# Fitting a nanobody to a viral endonuclease

How do you grip a surface that is greasy in some places and charged in others? On this endonuclease from Caudoviricetes, the tailed phages, the site sets aromatic and aliphatic side chains beside acids and bases. A binder has to cover the former without stranding the latter away from water. Every structure and binding effect described here was predicted by computer, not measured.

Target: MSEQALQTKIMDWLKAHGFYAVKIIACSKAGTADILACSPKGRFVAIEVKYGRNTPSELQKDFINEVERRDGLAFVTWDLQTVIFHLQGEIVPLKAEVRPTDFLL

Starting nanobody: EVQLVESGGGLVQPGGSLRLSCAASGFTFSDYSMSWVRQAPGKGLEWVSYISRGGSRKNYADSVKGRFTISRDNSKNTLYLQMNSLRAEDTASYYCARYDIFYPRFDVWGQGTLVTVSS

Predicted starting complex, target first:
């Protein structure tokens, strides 16, 4: 599995669980994570994806620290299981029970 | 030196409650997410709960949801696990573990505290 294949697998999982996720191809800020997302609960999510023996750079760690300082959710991953571990508390059913909202004028 | 020390384990009846503590030293506690992990006698490790660096994000294994509450006090370098409605299957050694979000692993472990739930 390549890093790109892992990123695709993570993106597919995020979409299936109600996240609005974007893959970052280029950014003016060095160290920006590979995937940024908004969780179903409105939390800022940043995922740095690694493959093989690649490790996070100091700039990537700084980005993660800045997100965490603001109560965002950021981490490094080499697999989908770590993503699920971190994000399991952000999942909600996308299909909510419908309740009528009365607009009576 | 980096150290985690659990306390608060003991013998408790089914339906009872117990509060575990984990004292951290030798590192900046607030820089790390933390977990509780348990091991029933003769069994493997089972992850129980996770708490973020600031304490606002908490996750639980399905087996403990609604009964256990993880918390932390960063001013006291202490992690807690409030265990309510205890069951015989909760009998285990409970470990606190330091989690590294950069290398996704539990890299420092305490020695554990034994919880026995028995009539």
């Amino acid at each position: 599995m390549s890093e790109q294949a892992l990123q695709t697998k993570i993106m597919d999982w995020l979409k299936a669980h109600g996240f609005y996720a974007v893959k970052i191809i280029a950014c003016s800020k060095a160290g920006t994570a590979d995937i940024l997302a908004c969780s179903p609960k409105g939390r800022f999510v940043a995922i740095e994806v690694k493959y093989g023996r690649n490790t996070p750079s100091e700039l990537q760690k700084d980005f993660i620290n800045e997100v965490e300082r603001r109560d965002g959710l950021a981490f490094v991953t080499w697999d989908l299981q770590t993503v699920i571990f971190h994000l399991q508390g952000e999942i909600v059913p996308l299909k909510a029970e419908v309740r009528p909202t009365d607009f009576l004028l | 030196e980096v150290q985690l020390v659990e306390s608060g384990g003991g013998l408790v009846q089914p339906g009872g409650s117990l509060r575990l503590s984990c004292a951290a030293s030798g590192f900046t506690f607030s820089d790390y997410s933390m977990s509780w992990v348990r091991q029933a006698p003769g069994k493997g490790l089972e992850w129980v709960s996770y708490i973020s660096r600031g304490g606002s994000r908490k996750n639980y294994a399905d087996s403990v949801k609604g009964r256990f509450t993880i918390s932390r006090d960063n001013s006291k370098n202490t992690l807690y696990l409030q265990m309510n409605s205890l069951r015989a299957e909760d009998t285990a050694s409970y470990y606190c573990a330091r989690y590294d979000i950069f290398y996704p692993r539990f890299d420092v472990w305490g020695q554990g505290t034994l919880v026995t739930v028995s009539s």

Numbering runs sequentially along each chain, not by an antibody scheme. All substitutions were in the nanobody, and each mutant was made from, and compared with, the best design so far.

## Tyr50Asn and Pro104Thr

Tyr50, in CDR2, lay against the target's helical residues Phe85 and His86, while Pro104, in CDR3, met its Val76, Trp78 and Thr82. Computed binding went down. Asn50 only grazed Phe85, and Thr104 lost Val76. Both substitutions traded a ring for a polar group, and either could have been responsible.

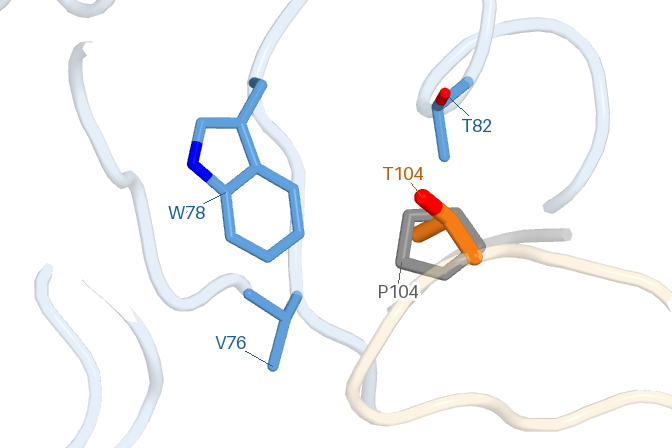
Pro104Thr by the target's Val76, Trp78 and Thr82, with the old side chain gray, the new orange and target residues blue. Here and below, any dashes link polar atoms that lie close in one sampled model; a bond that most other predictions lack is treated as absent in the text.

## Phe102Asp and Phe106Tyr

In CDR3, Phe102 covered the target's Lys61 and Ile64, and Phe106 brushed its Phe85. Computed binding dropped sharply, and no reliable pose emerged. A carboxylate would be a poor cover for isoleucine, though this pair cannot establish the cause.

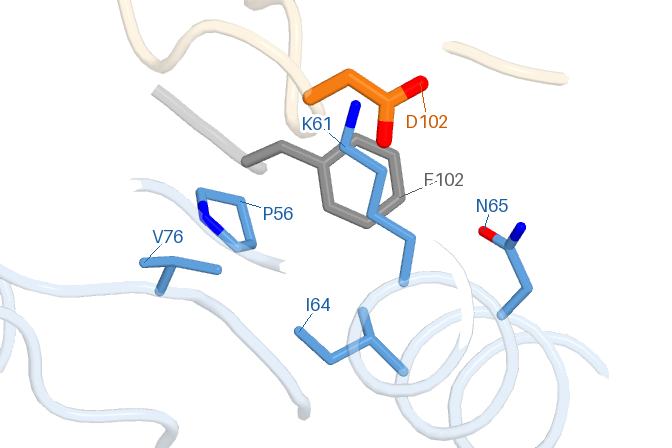
Phe102Asp, laid onto the earlier design's pose, near the target's Lys61 and Ile64.

## Ser35Val and Ile101Phe

Ser35, in CDR1, scarcely reached the target's Phe85. Ile101, in CDR3, nestled against the target's Ile64 and Glu68 and made a backbone-to-backbone hydrogen bond with its Val76. Computed binding fell steeply, leaving the pose uncertain. Extra bulk at either position may have crowded the interface.

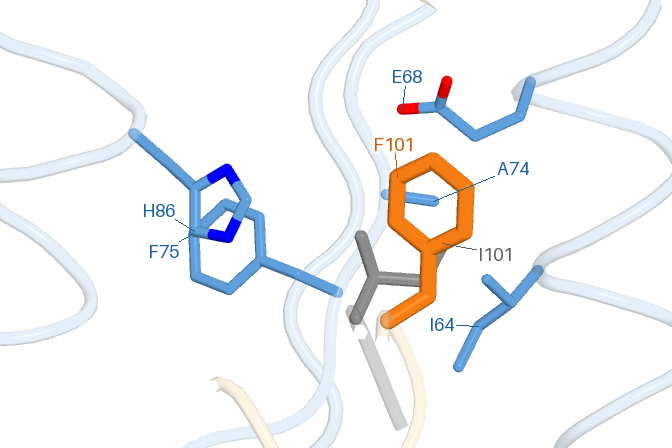
Ile101Phe among the target's Ile64, Glu68 and Phe75.

## Ser35Pro

Here Ser35, at the edge of the target's Phe85, changed alone. Computed binding declined. Pro35 made no lasting contact, and the nanobody's Tyr50 and Arg57 let go of the target's His86 and Asp71, respectively. Proline lacks a backbone NH and may have distorted the supporting strand.

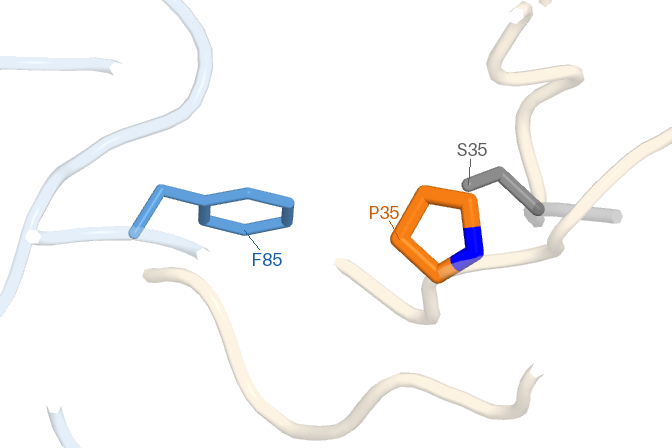
Ser35Pro beside the target's Phe85.

## Tyr99Arg and Phe102Tyr

Tyr99, in CDR3, rested on the target's Phe85 and His86 and hydrogen-bonded to the histidine; Phe102 covered its Lys61 and Ile64. The result was a large fall in computed binding, with no trustworthy pose. Putting a charge or a hydroxyl against these surfaces could have been costly.

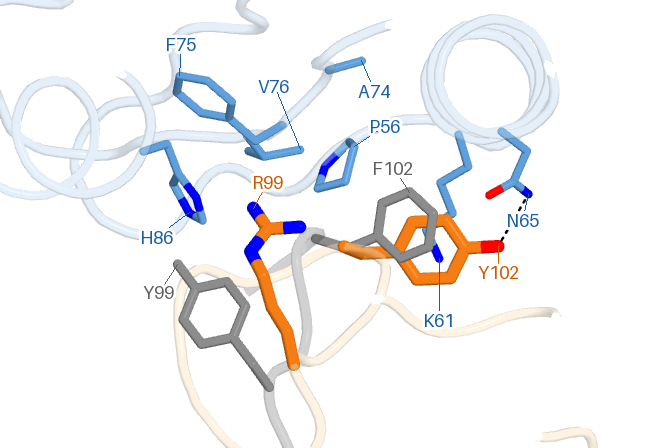
Phe102Tyr and Tyr99Arg with the target's Lys61, Val76 and His86.

## Asn59Asp and Pro104Val

Asn59, in CDR2, touched the target's Gln88 and hydrogen-bonded to its Gly89 backbone. Pro104 sat against the target's Val76, Trp78 and Thr82. Computed binding went far down, and the complex could not be placed confidently. Aspartate lacks asparagine's donor group, and valine loosens the backbone; either might have mattered.

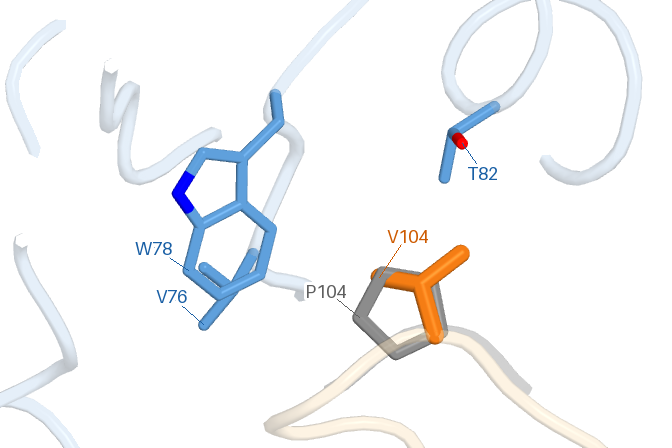
Pro104Val by the target's Val76, Trp78 and Thr82.

## Tyr50Thr and Tyr99Arg

These tyrosines shared the target's Phe85 and His86. Replacing them cut computed binding severely. No dependable pose remained, plausibly because that helix had lost much of its aromatic cover.

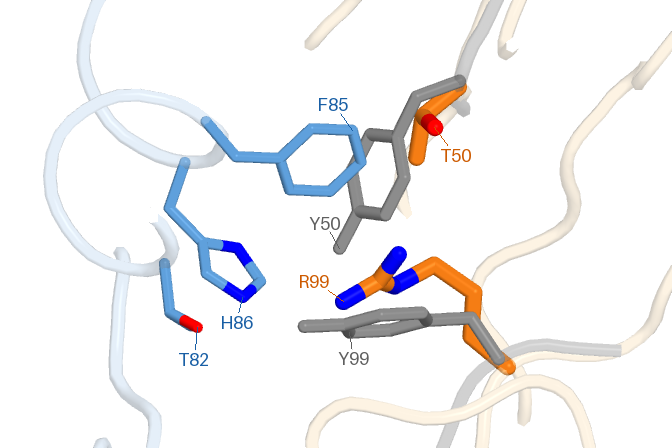
Tyr99Arg and Tyr50Thr facing the target's Phe85 and His86.

## Ser35Pro and Ile101Glu

Ser35 bordered the target's Phe85, and Ile101 engaged its Ile64, Glu68 and Val76. Computed binding plunged. Pro35 had no stable partner, and Glu101 merely skimmed the target from Ala74 to Trp78, without the backbone hydrogen bond. Proline alone had cost less, so glutamate probably added to the loss, being ill suited to hydrocarbon and to the nearby acid.

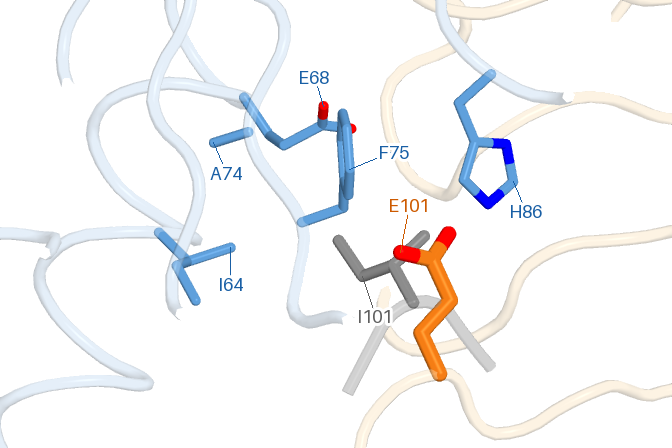
Ile101Glu near the target's Ile64 and Glu68.

## Ser56Thr

Ser56, in CDR2, hydrogen-bonded to Asp71 in a target loop. Computed binding stayed about level. Thr56 kept that bond and added some packing on Asp71, so the extra methyl apparently fitted without contributing much.

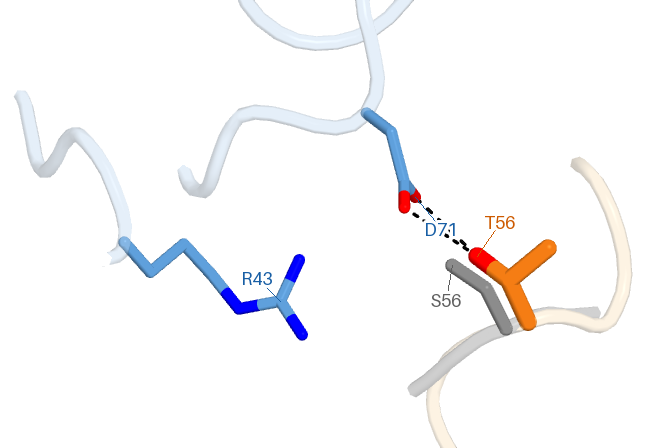
Ser56Thr beside the target's Arg43 and Asp71.

## Asn59Ser and Tyr99Pro

Asn59 reached the target's Gln88 and Gly89, and Tyr99 held its Phe85 and His86. This mutant lost heavily in computed binding and had no convincing pose. Proline could have bent CDR3 as well as removing the phenol, although the serine's share is unknown.

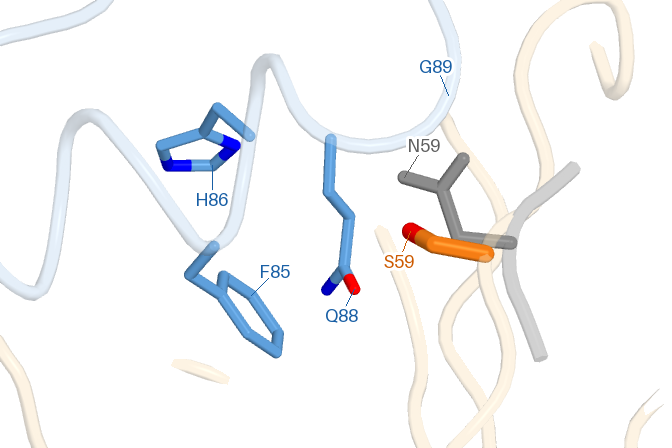
Asn59Ser near the target's Gln88 and Gly89.

## Ile101Trp

Ile101 fitted against the target's Ile64 and Glu68, its backbone paired with Val76. Down went computed binding, by a wide margin, and the pose became unreliable. The indole was probably too large to let the backbones meet, which would also fit the earlier phenylalanine mutant.

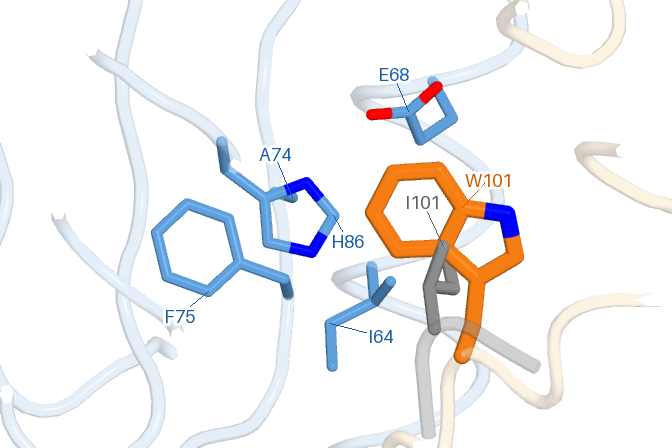
Ile101Trp among the target's Ile64, Glu68 and Phe75.

## Tyr50Asn and Tyr99Arg

Both original rings leaned on the target's Phe85 and His86. Computed binding sank a long way, without a credible pose. Tyr50Asn had appeared in a milder loss, while every Arg99 mutant fared this badly, casting suspicion on the arginine.

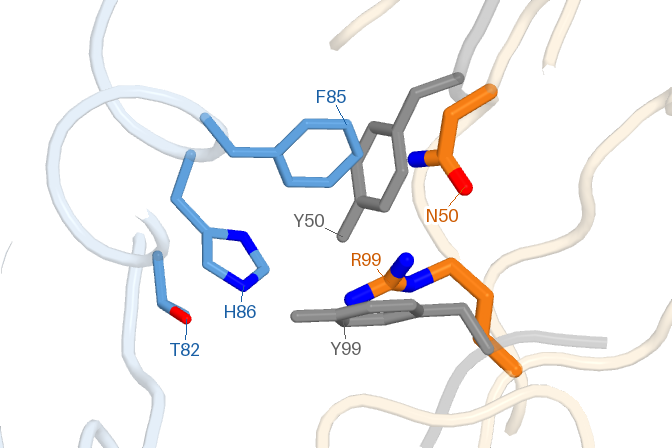
Tyr99Arg and Tyr50Asn opposite the target's Phe85 and His86.

## Ser56Thr and Tyr99His

Ser56 bonded to the target's Asp71, and Tyr99 to its His86. There was a steep drop in computed binding, and no pose could be trusted. Since Thr56 alone was neutral, histidine was the likely cause: its shorter, more polar ring may not reproduce tyrosine's reach and packing.

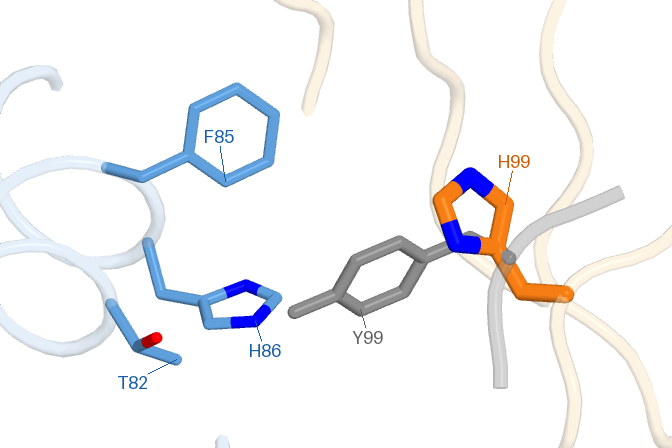
Tyr99His by the target's Thr82, Phe85 and His86.

## Tyr50Ser

Tyr50 spanned the target's Phe85 and His86. With this substitution, computed binding decreased. Ser50 kept only a glancing touch on Phe85, as Asn50 had, suggesting that small polar side chains leave the helix underpacked.

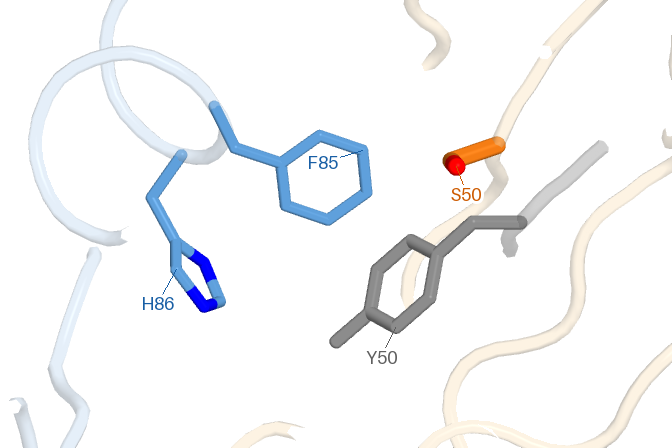
Tyr50Ser facing the target's Phe85 and His86.

## Asn59Leu

Asn59 met the target's Gln88 and the backbone of its Gly89. Computed binding went up, and this mutant became the best design so far. Leu59 kept the packing on Gln88 but gave up the hydrogen bond. Meanwhile, the nanobody's Arg57 exchanged its salt bridge to the target's Glu68 for one to Glu90 and bonded to the His86 backbone. Leucine's nonpolar surface, that rearrangement, or both may explain the gain.

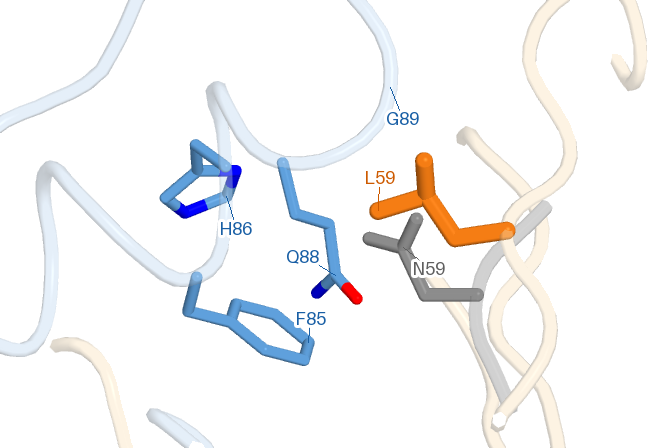
Asn59Leu near the target's Phe85, Gln88 and Gly89.

## Tyr99Leu

With Leu59 carried forward, Tyr99 contacted the target's Phe85, His86 and Leu104, still hydrogen-bonding to the histidine. Computed binding fell dramatically. Of those partners, Leu99 retained only Leu104. Hydrophobicity alone seemed insufficient; like the earlier replacements here, leucine lacked tyrosine's combination of a broad ring and a hydroxyl.

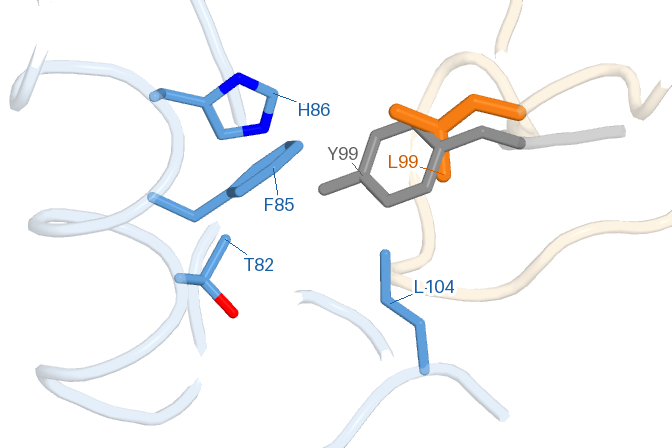
Tyr99Leu with the target's Phe85, His86 and Leu104.

## Ser52Ala and Leu59Thr

In CDR2, Ser52 lightly touched the target's Glu68, and Leu59 pressed on its Gln88. The pair lowered computed binding. Neither new residue held a persistent contact, and the nanobody's Arg57 lost its bond to the target's His86 backbone. Threonine may have been too short, but alanine's effect was not separated.

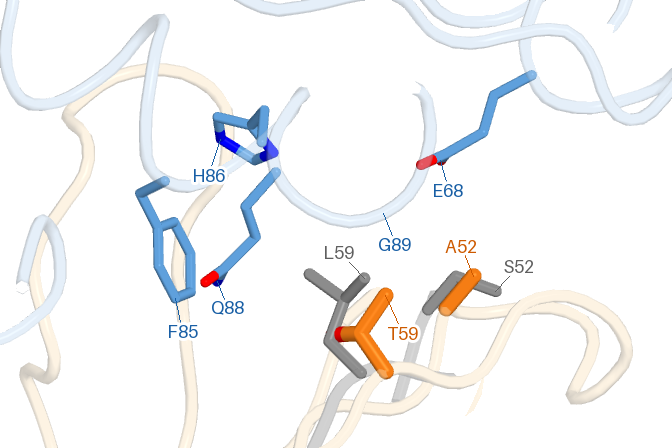
Leu59Thr and Ser52Ala with the target's Glu68, Phe85 and Gln88.

## Phe106Tyr

Phe106 now lay against the target's terminal Leu104 and Leu105. Computed binding was essentially unchanged. Tyr106 left those leucines and just brushed the target's Phe85, suggesting that the terminal contacts mattered little. Its neutrality also pointed to Asp102 as the likely problem in the earlier pairing.

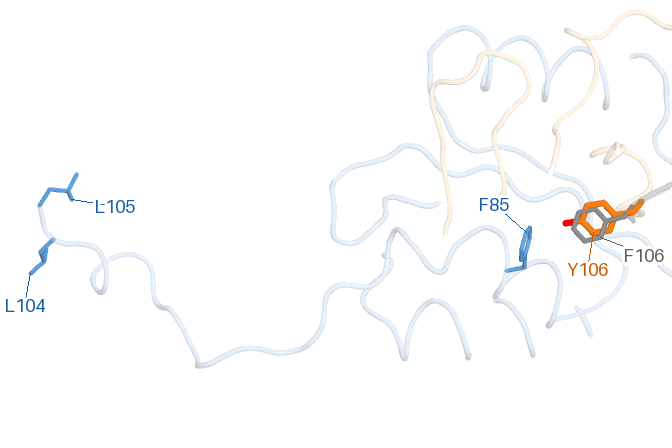
Phe106Tyr near the target's Phe85, Leu104 and Leu105.

## Arg57Ile and Tyr103Phe

Arg57, in CDR2, contacted the target's Leu73, Glu90 and His86 backbone, but also sat near the like-charged Arg43. Tyr103, in CDR3, lay on the target's Thr55, Pro56, Lys61 and Trp78, hydrogen-bonding to the lysine. Computed binding rose, and both substitutions were kept. Ile57 packed against Arg43, while Phe103 retained its partners except Lys61. Relieving charge repulsion may have outweighed the lost salt bridge, but neither substitution was tested alone.

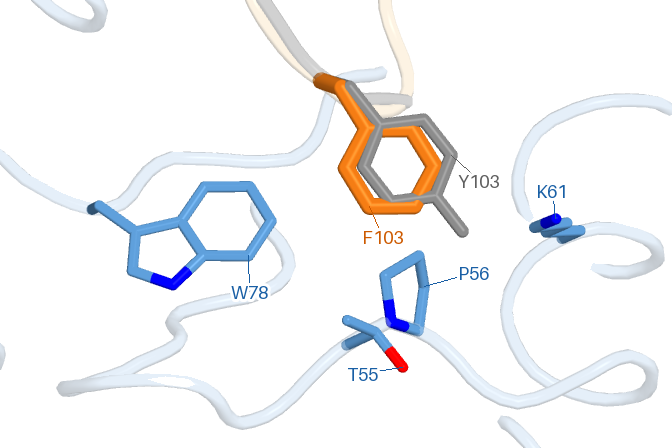
Tyr103Phe against the target's Thr55, Pro56, Lys61 and Trp78.

## What this target wants

The best design overall combined Arg57Ile, Asn59Leu and Tyr103Phe. Its computed binding was far above the starting nanobody's, with a confidently predicted interface.

Final nanobody: EVQLVESGGGLVQPGGSLRLSCAASGFTFSDYSMSWVRQAPGKGLEWVSYISRGGSIKLYADSVKGRFTISRDNSKNTLYLQMNSLRAEDTASYYCARYDIFFPRFDVWGQGTLVTVSS

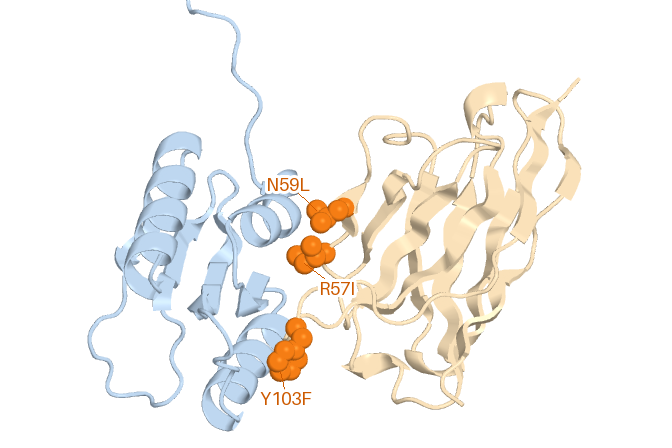
The final complex, with the target pale blue, the nanobody pale orange and the changed side chains as orange spheres.

The predictions favor aromatic cover for the target's Phe85 and His86, supplied by the nanobody's Tyr50 and especially Tyr99, with framework Trp47 alongside. They favor a compact hydrophobe, isoleucine, at 101, where the backbone pairs with the target's Val76. The rest of that CDR3 stretch stayed nonpolar: Phe102 on the target's Lys61 and Ile64, Phe103 on its Pro56 and Trp78, and Pro104 on its Trp78 and Thr82.

In CDR2, the predictions favor leucine at 59 against the target's Gln88 and, at least alongside Phe103, isoleucine at 57 against its Arg43. Serine or threonine at 56 serves the target's Asp71, and the untested Arg53 pairs with its Asn65 and Glu68.

They argue against replacing Tyr99, shrinking Tyr50, putting proline at 35 or enlarging Ile101, and probably against acids at 101 or 102.